User: The target is an HTH psq-type domain-containing protein from Bifidobacterium: MNTLEYSKQVAENVSKALDGANLSVSAAAEKTGIPRTTLSRHLNHPETAPFDVIELSRIASITRKTVSSLTRFKATPALAGKEVA

The starting nanobody, numbered sequentially along its chain, is: QVQLQESGGGLVQPGGSLRLSCAASGFSIDDYGMSWVRQAPGEGREWVSSILVYSVFTYYADSVKGRFTIARDNVKNTLYLLMDSLKSDDTAVYYCARGPGFLRRGGFDYWGQGTQVTVSS

Predicted complex (target, then binder):
């Protein structure tokens, strides 16, 4: 995995963590103190605006994840075929 | 008040195309993860596609990969599902859903009323 792919993976992990915690980007910005526009930039342009460690620590706290979890490469779980309620 | 209203469904021949729309009100569509879920007659609900909160990350069920495209128009506050190469197996009521639960069952907090897509020769 090259550096740009790694930054995209981190942004994807953050998006998944926010989604799993029922947090909008606006709510996450409020709870972390990260400006919404900054958070949005990291999520939409991770190759040029990667998350820093302090931001990841704050996001981990509000999503009940660890920084390790947010920075880990994982094979994306297949969403195909899953039934939803 | 959060509301989701689907439209664009209809009757189409196999191989045809449709574009579904989901107009959102009461929230900004780019602030949440959004999904399409479908339900064929007599079957359970099947996740179709998701776009993650304020991001470019999109996901598709294997049964629709390469044929369907999820998109978001933040100006119109509308979610789209562009469906190409439709097959009879795609016949279902298609629901727009808001929420973080596409990675776990039961996580969607708001649903539209659904729009019928019928693919028949």
């Amino acid at each position: 995995m090259n550096t740009l792919e790694y930054s995209k993976q981190v942004a994807e992990n953050v998006s998944k963590a926010l989604d799993g915690a029922n947090l909008s980007v606006s709510a996450a910005a409020e709870k972390t103190g990260i400006p919404r526009t900054t958070l949005s930039r990291h999520l939409n342009h991770p190759e040029t605006a990667p998350f820093d460690v302090i931001e990841l620590s704050r996001i981990a706290s509000i999503t009940r994840k660890t920084v390790s979890s947010l920075t880990r490469f994982k094979a994306t779980p297949a969403l195909a075929g899953k039934e939803v309620a | 008040q959060v509301q989701l209203q689907e439209s664009g469904g209809g009757l189409v021949q196999p191989g045809g195309s449709l574009r579904l729309s989901c107009a959102a009100s009461g929230f900004s569509i780019d602030d949440y993860g959004m999904s399409w879920v479908r339900q064929a007659p007599g079957e359970g609900r099947e996740w179709v596609s998701s776009i993650l909160v304020y991001s470019v990350f999109t996901y598709y069920a294997d049964s629709v990969k390469g044929r369907f495209t999820i998109a978001r128009d933040n100006v119109k506050n509308t979610l789209y599902l562009l469906m190409d190469s439709l097959k009879s197996d795609d016949t279902a009521v298609y629901y727009c859903a808001r929420g973080p639960g596409f990675l776990r069952r039961g996580g969607f907090d708001y649903w539209g009323q659904g729009t019928q897509v019928t693919v028949s020769s």

Expert: All structures and binding effects discussed here are computed, not measured.

User: Is P100A, in the binder's CDR3, likely to hurt the interaction?

Expert: No, it is predicted to help, and it is carried forward. The starting design has no reliable pose, whereas A100 rests against target D19 and forms a backbone hydrogen bond with it. Proline lacks a backbone NH and restricts the loop, so replacing it may allow this pairing.

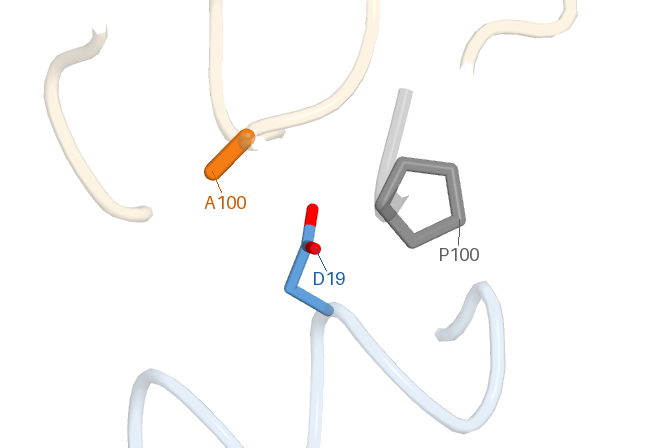
P100A beside target D19, with the old binder overlaid on the new pose, the old side chain gray, the new one orange and target residues blue. Only one of the repeated predictions is pictured each time, with dashes for its possible hydrogen bonds; the text counts only contacts that most of the models share.

User: Is S55P, in CDR2, tolerated without loss of affinity?

Expert: No, predicted affinity falls sharply, so serine stays. Binder S55 makes a backbone hydrogen bond to target N44, and with proline no dependable pose emerges. The ring may be too restrictive for the loop as it sits in this design.

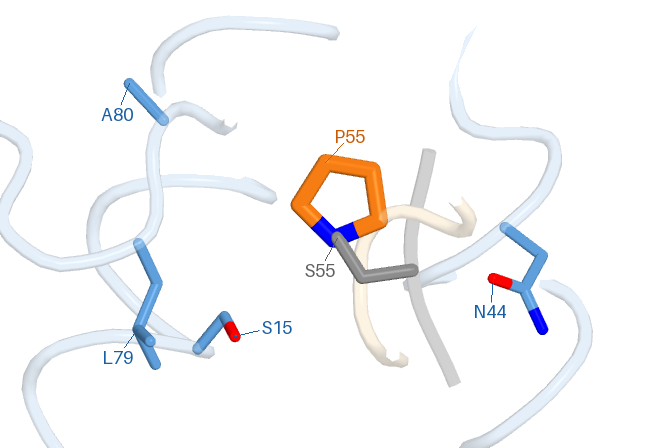
S55P with target S15, N44, L79 and A80.

User: If we make L103P in CDR3, do we lose affinity?

Expert: No, we are predicted to gain it, and L103P joins P100A in the best design so far. Leucine lies against target N22, while proline meets target G20. Proline may steady the loop, and the gain comes despite a lost salt bridge between binder D30 and target R36.

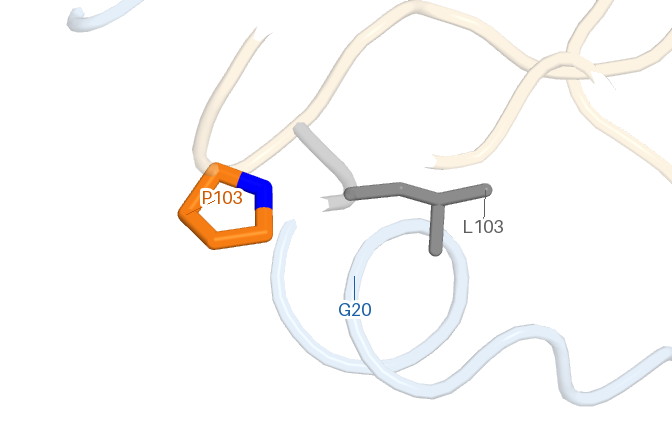
L103P near target G20, with the old binder overlaid on the new pose.

User: Is the Y54F variant, in CDR2, a weaker or stronger partner?

Expert: Apparently neither, by prediction, so tyrosine stays. It touches target V25 and L43 and has a backbone hydrogen bond to N44, while phenylalanine touches L43, N44 and P46. Binder D30 regains its salt bridge, but binder V53 leaves target S15. Removing the hydroxyl seems only to trade contacts.

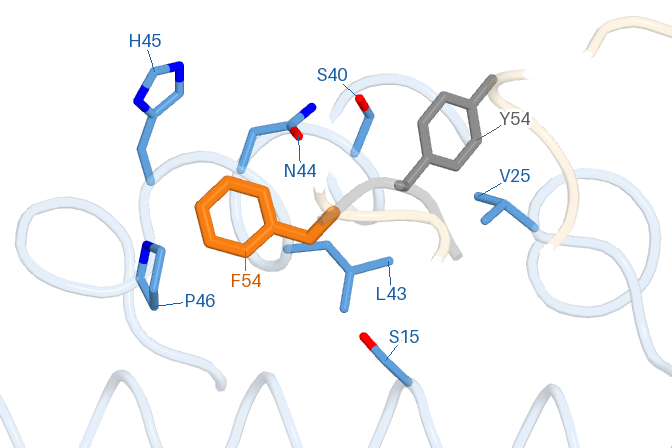
Y54F among target S15, V25, L43, N44 and P46.

User: Is the binder improved by V56I, also in CDR2?

Expert: It appears not; modelled binding hardly changes, and the mutation is set aside. Neither side chain keeps a steady hold on the target here, which may be why the extra carbon matters little. Binder D30 again pairs with target R36, without evident benefit.

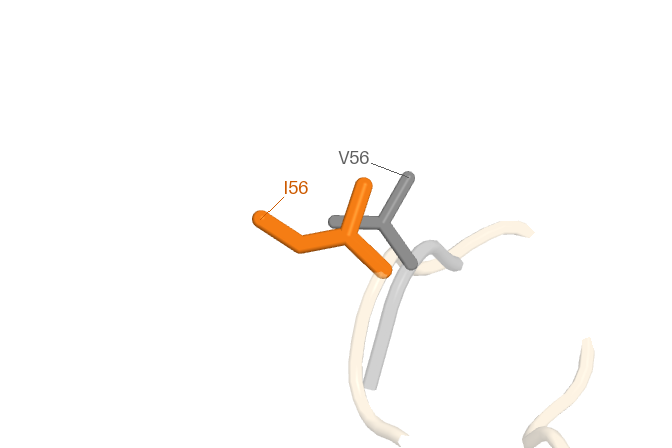
V56I, with no target residue near enough to show.

User: Would you expect A100R to destabilise the complex?

Expert: Yes, the complex is predicted to be less stable, so alanine stays. Alanine sits against target D19, and although arginine could in principle pair with that acid, the variant cannot be placed reliably. The long side chain may obstruct the backbone's close approach.

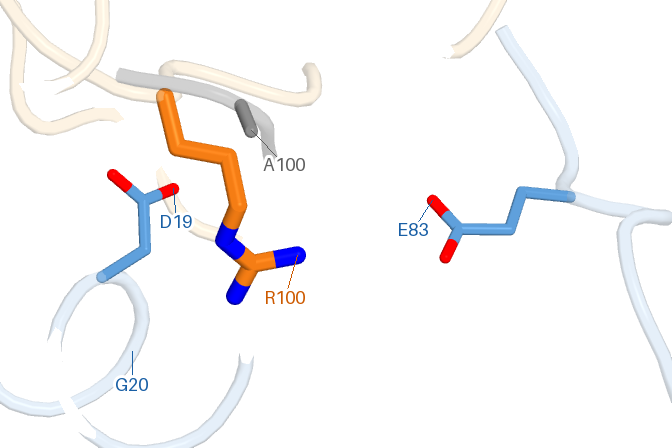
A100R with target D19, G20 and E83.

User: Is D31T, in CDR1, likely to hurt the interaction?

Expert: Yes, it is expected to weaken binding, and it is dropped. Binder D31 lies against target S24, pairs backbone to backbone with V25, and hydrogen-bonds to both the backbone and side chain of S26. Threonine only grazes target L23, S24 and V25. Its hydroxyl is probably a poor substitute for a carboxylate that accepts several hydrogen bonds.

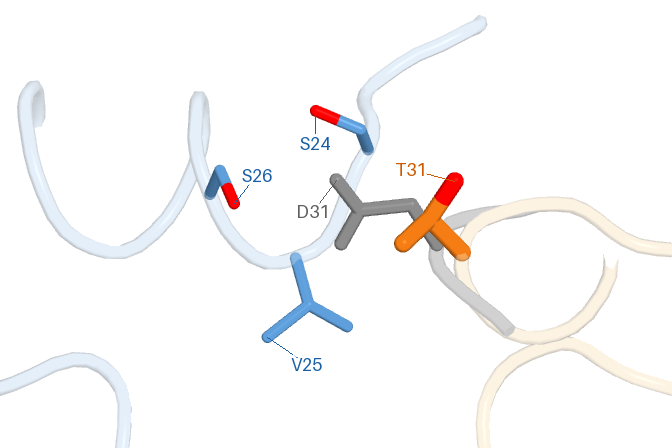
D31T beside target S24, V25 and S26.

User: Is G99S, in CDR3, tolerated without loss of affinity?

Expert: No, the computed loss is large, so glycine stays. It merely brushes target D19, yet the serine variant has no trustworthy pose. Direct contacts do not explain this; the loop may need glycine's flexibility or small size.

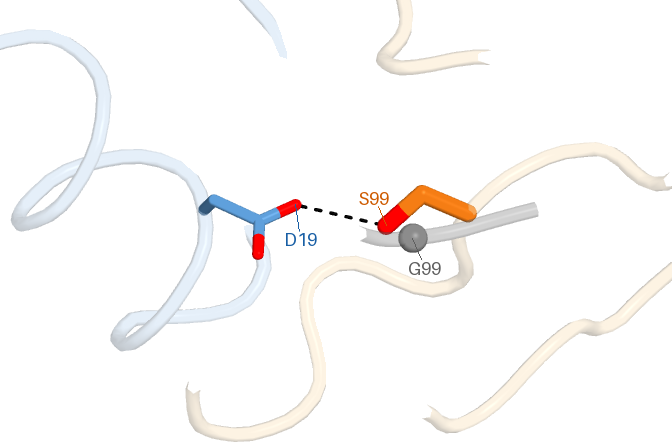
G99S near target D19.

User: If we make Y54A, do we lose affinity?

Expert: No, we gain a great deal in the prediction, and Y54A enters the best design so far. Alanine keeps the contact with target L43 but gives up those with V25 and N44. Meanwhile, binder D30 regains target R36 and binder D31 settles against target S26. Removing the bulky ring plausibly lets the neighbouring loops seat better.

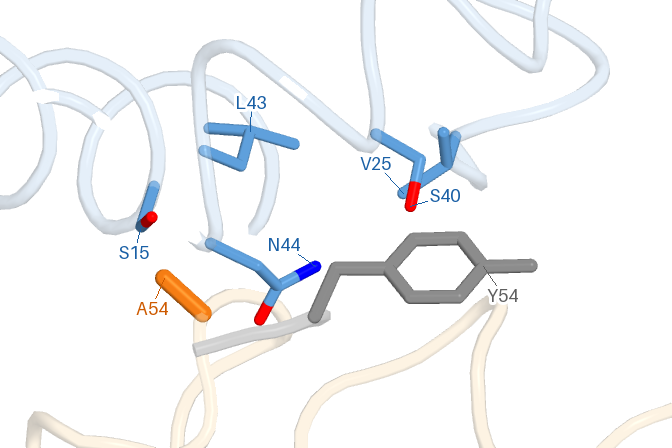
Y54A among target S15, V25, S40, L43 and N44.

User: Is the F57L variant, in CDR2, a weaker or stronger partner?

Expert: Much weaker, the predictions suggest, so phenylalanine stays. Its ring spans K8, A11 and E12 on a target helix, while leucine reaches only E12. Binder L52 also loses target K16. A broad ring seems better able to cover the alanine and the hydrocarbon parts of those charged side chains.

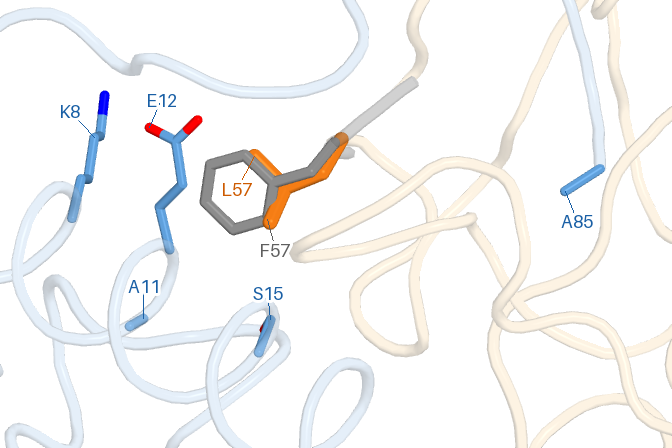
F57L facing target K8, A11, E12 and S15.

User: Is the binder improved by S55P, V56I and T58K together in CDR2?

Expert: It appears so; predicted binding improves, and all three are carried forward. Binder P55 leans on target N44 in place of serine's backbone hydrogen bond. Binder I56 touches target K8, as valine does by this stage, and position 58 has no lasting contact either way.

The pose shifts: binder V53 gains target L43, binder A54 gains a backbone hydrogen bond to target S15, and binder Y59 leaves target K16. No single mutation can take the credit. S55P alone is harmful in the earlier design with Y54, so its effect probably depends on its neighbours.

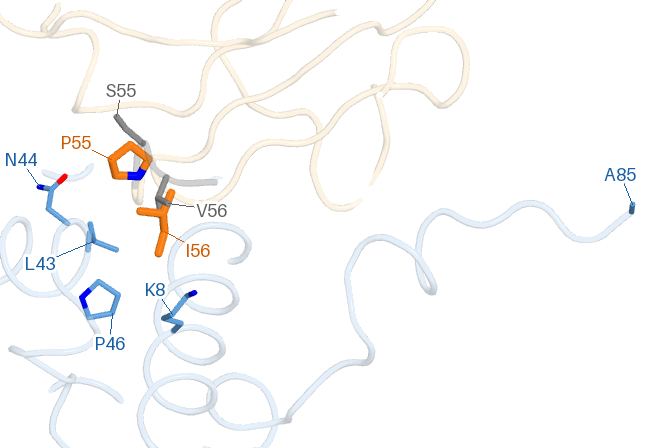
V56I and S55P with target K8, L43, N44 and P46.

User: Would you expect D31I to destabilise the complex?

Expert: Yes, severely by prediction, so aspartate stays. In a shifted pose, isoleucine touches target S24 and V25 and keeps the backbone bond to V25. It loses the hydrogen bonds to target S26 and the salt bridge that aspartate now makes with target R36. Binder F102 gains contact with target D19, but this apparently cannot replace the polar network.

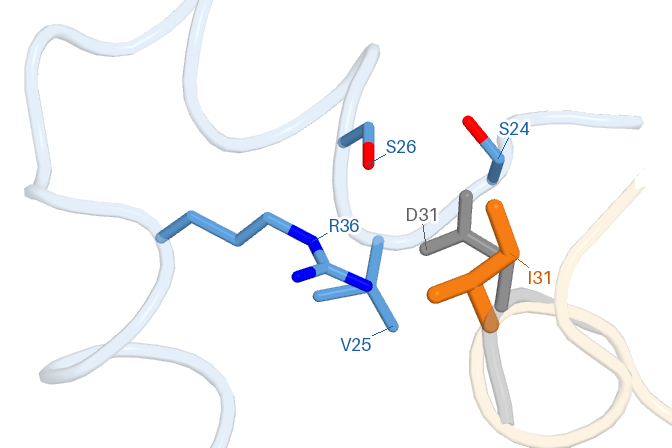
D31I beside target S24, V25, S26 and R36.

User: Is F102Y, in CDR3, likely to hurt the interaction?

Expert: No, the modelled interaction stays about the same, and phenylalanine is retained. Both residues rest on target K16 and make a backbone hydrogen bond to D19. Tyrosine adds packing against D19, but the shared ring and backbone seem to do the work.

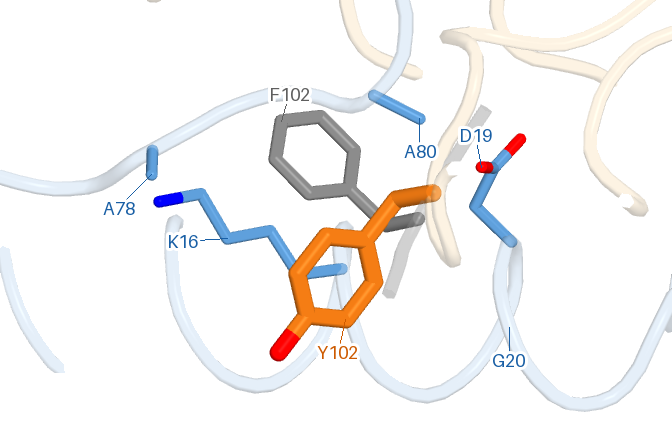
F102Y near target K16, D19 and G20.

User: Is L52Q, in CDR2, tolerated without loss of affinity?

Expert: No, predicted affinity drops, so leucine stays. It lies across target S15 and K16, whereas glutamine keeps only S15, and binder F102 loses K16 too. A nonpolar side chain probably suits the lysine's hydrocarbon stem better than an amide does.

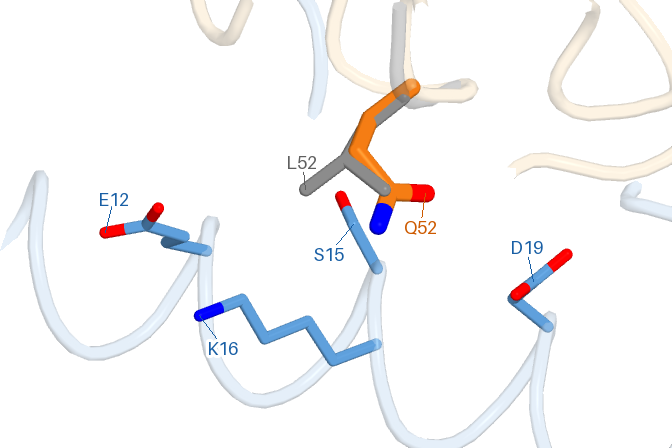
L52Q facing target E12, S15, K16 and D19.

User: If we now make A54Y, do we lose affinity?

Expert: Yes, computed affinity falls steeply, and alanine stays. Tyrosine touches target L43 and N44, but the backbone hydrogen bond to target S15 disappears as the pose moves. Binder V53 loses target S15 and L43, and binder L52 loses target K16. Although binder L52 and F102 gain target D19, the ring seems to push CDR2 out of place.

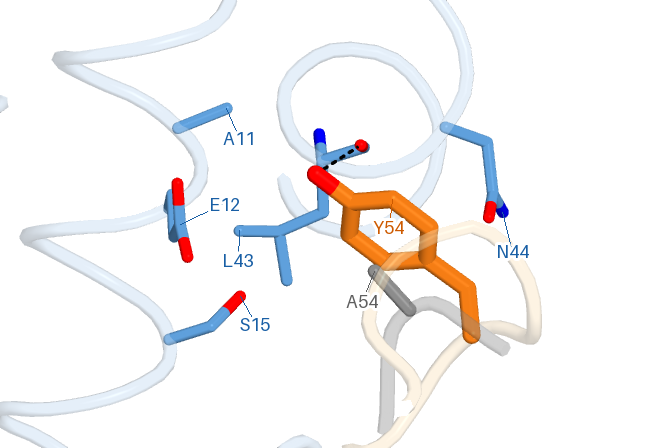
A54Y near target S15, L43 and N44, with the old binder overlaid on the new pose.

User: Would you expect A100R to destabilise the complex in the present design?

Expert: Yes, lower stability is predicted again, so alanine stays. Arginine loses the backbone hydrogen bond to target D19 and only skims D19 and N22. The binder shifts, bringing its V37, W47 and I56 against target V84, L79 and P46 respectively, but these contacts apparently do not compensate.

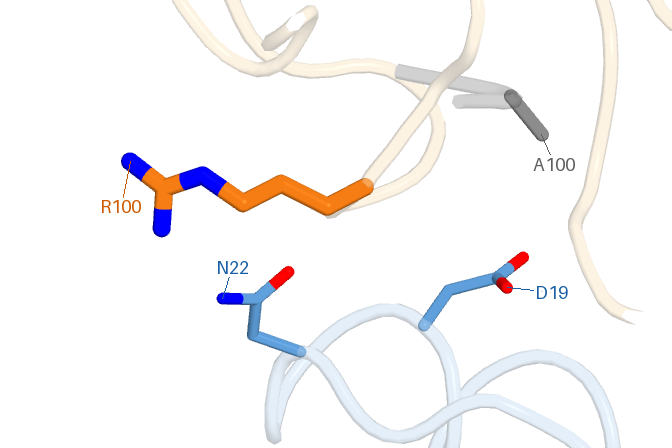
A100R near target D19 and N22, with the old binder overlaid on the new pose.

User: Are L52E, P55S and F57R together likely to hurt the interaction?

Expert: Yes, they are predicted to hurt it badly, and none is kept. Binder E52 hydrogen-bonds to target S15 but loses K16 and brings its negative charge near target E12. Binder S55 trades packing on target N44 for a backbone hydrogen bond. Binder R57 keeps target E12 and bonds to the backbone of L43, but loses K8 and A11.

The pose also moves, with binder V53 leaving target L43 and binder A54 exchanging target S15 and L43 for V25 and N44. Charge repulsion and lost ring packing are plausible causes, though this trial cannot separate them.

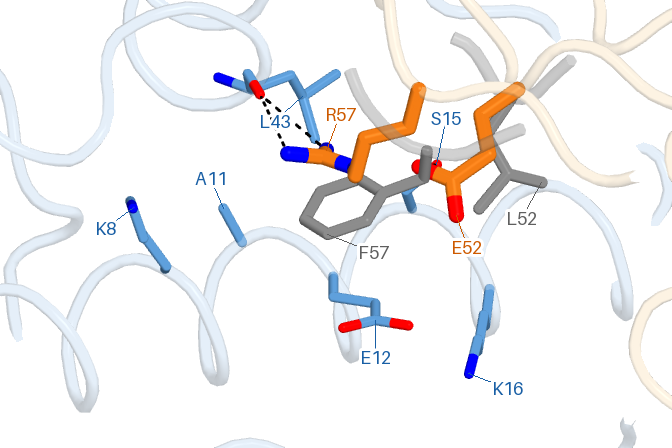
F57R and L52E with target K8, A11, E12, S15, K16 and L43.

User: Is the A54F variant a weaker or stronger partner?

Expert: Far weaker, as modelled, so alanine stays. Phenylalanine reaches target S40, L43 and N44 but forfeits the backbone bond to S15. In the altered pose, binder D30 loses its salt bridge, and binder D31 and L52 lose packing against target S26 and K16 respectively. Since tyrosine fares similarly, bulk looks like the problem.

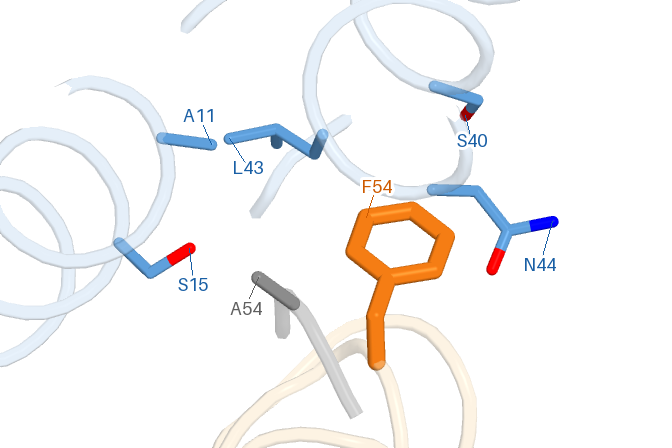
A54F among target A11, S15, S40, L43 and N44.

User: Which design ranks best overall?

Expert: The one carrying Y54A, S55P, V56I, T58K, P100A and L103P. It is predicted to bind far better than the start, with a confidently modelled interface.

Its sequence is: QVQLQESGGGLVQPGGSLRLSCAASGFSIDDYGMSWVRQAPGEGREWVSSILVAPIFKYYADSVKGRFTIARDNVKNTLYLLMDSLKSDDTAVYYCARGAGFPRRGGFDYWGQGTQVTVSS

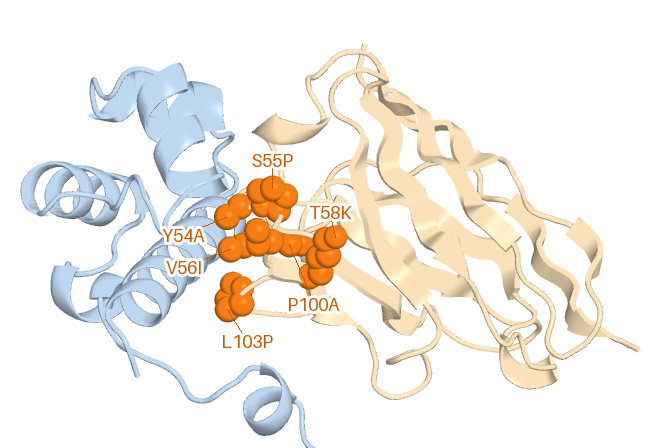
The whole final complex, with the target pale blue, the binder pale orange and side chains that differ from the start as orange spheres.

User: What does this target want from a binder?

Expert: The predictions favor contributions from all three loops. In CDR1, they favor aspartate at 31, bonded to target V25, S26 and R36, over threonine or isoleucine. Binder Y32 rests on target S24, and binder D30 also pairs with target R36, though that bridge does not consistently track with improvement.

In CDR2, they favor nonpolar packing against the target's helices: leucine at 52 on target S15 and K16, and an aromatic ring at 57 across target K8, A11 and E12. Position 54 does best small, with alanine touching target L43 and bonding through its backbone to target S15. Binder V53, P55 and I56 add packing and Y59 hydrogen-bonds to target E12, though their separate contributions to this design are unresolved.

In CDR3, they favor a shape that presents the backbone of binder A100, G101 and F102 to target D19, with glycine at 99, alanine at 100, phenylalanine or tyrosine at 102, and proline at 103.

They argue against aromatic bulk at 54, polar replacements at 52, losing the ring at 57, serine at 99, and proline or arginine at 100. Proline at 55 is favored only alongside the other CDR2 mutations.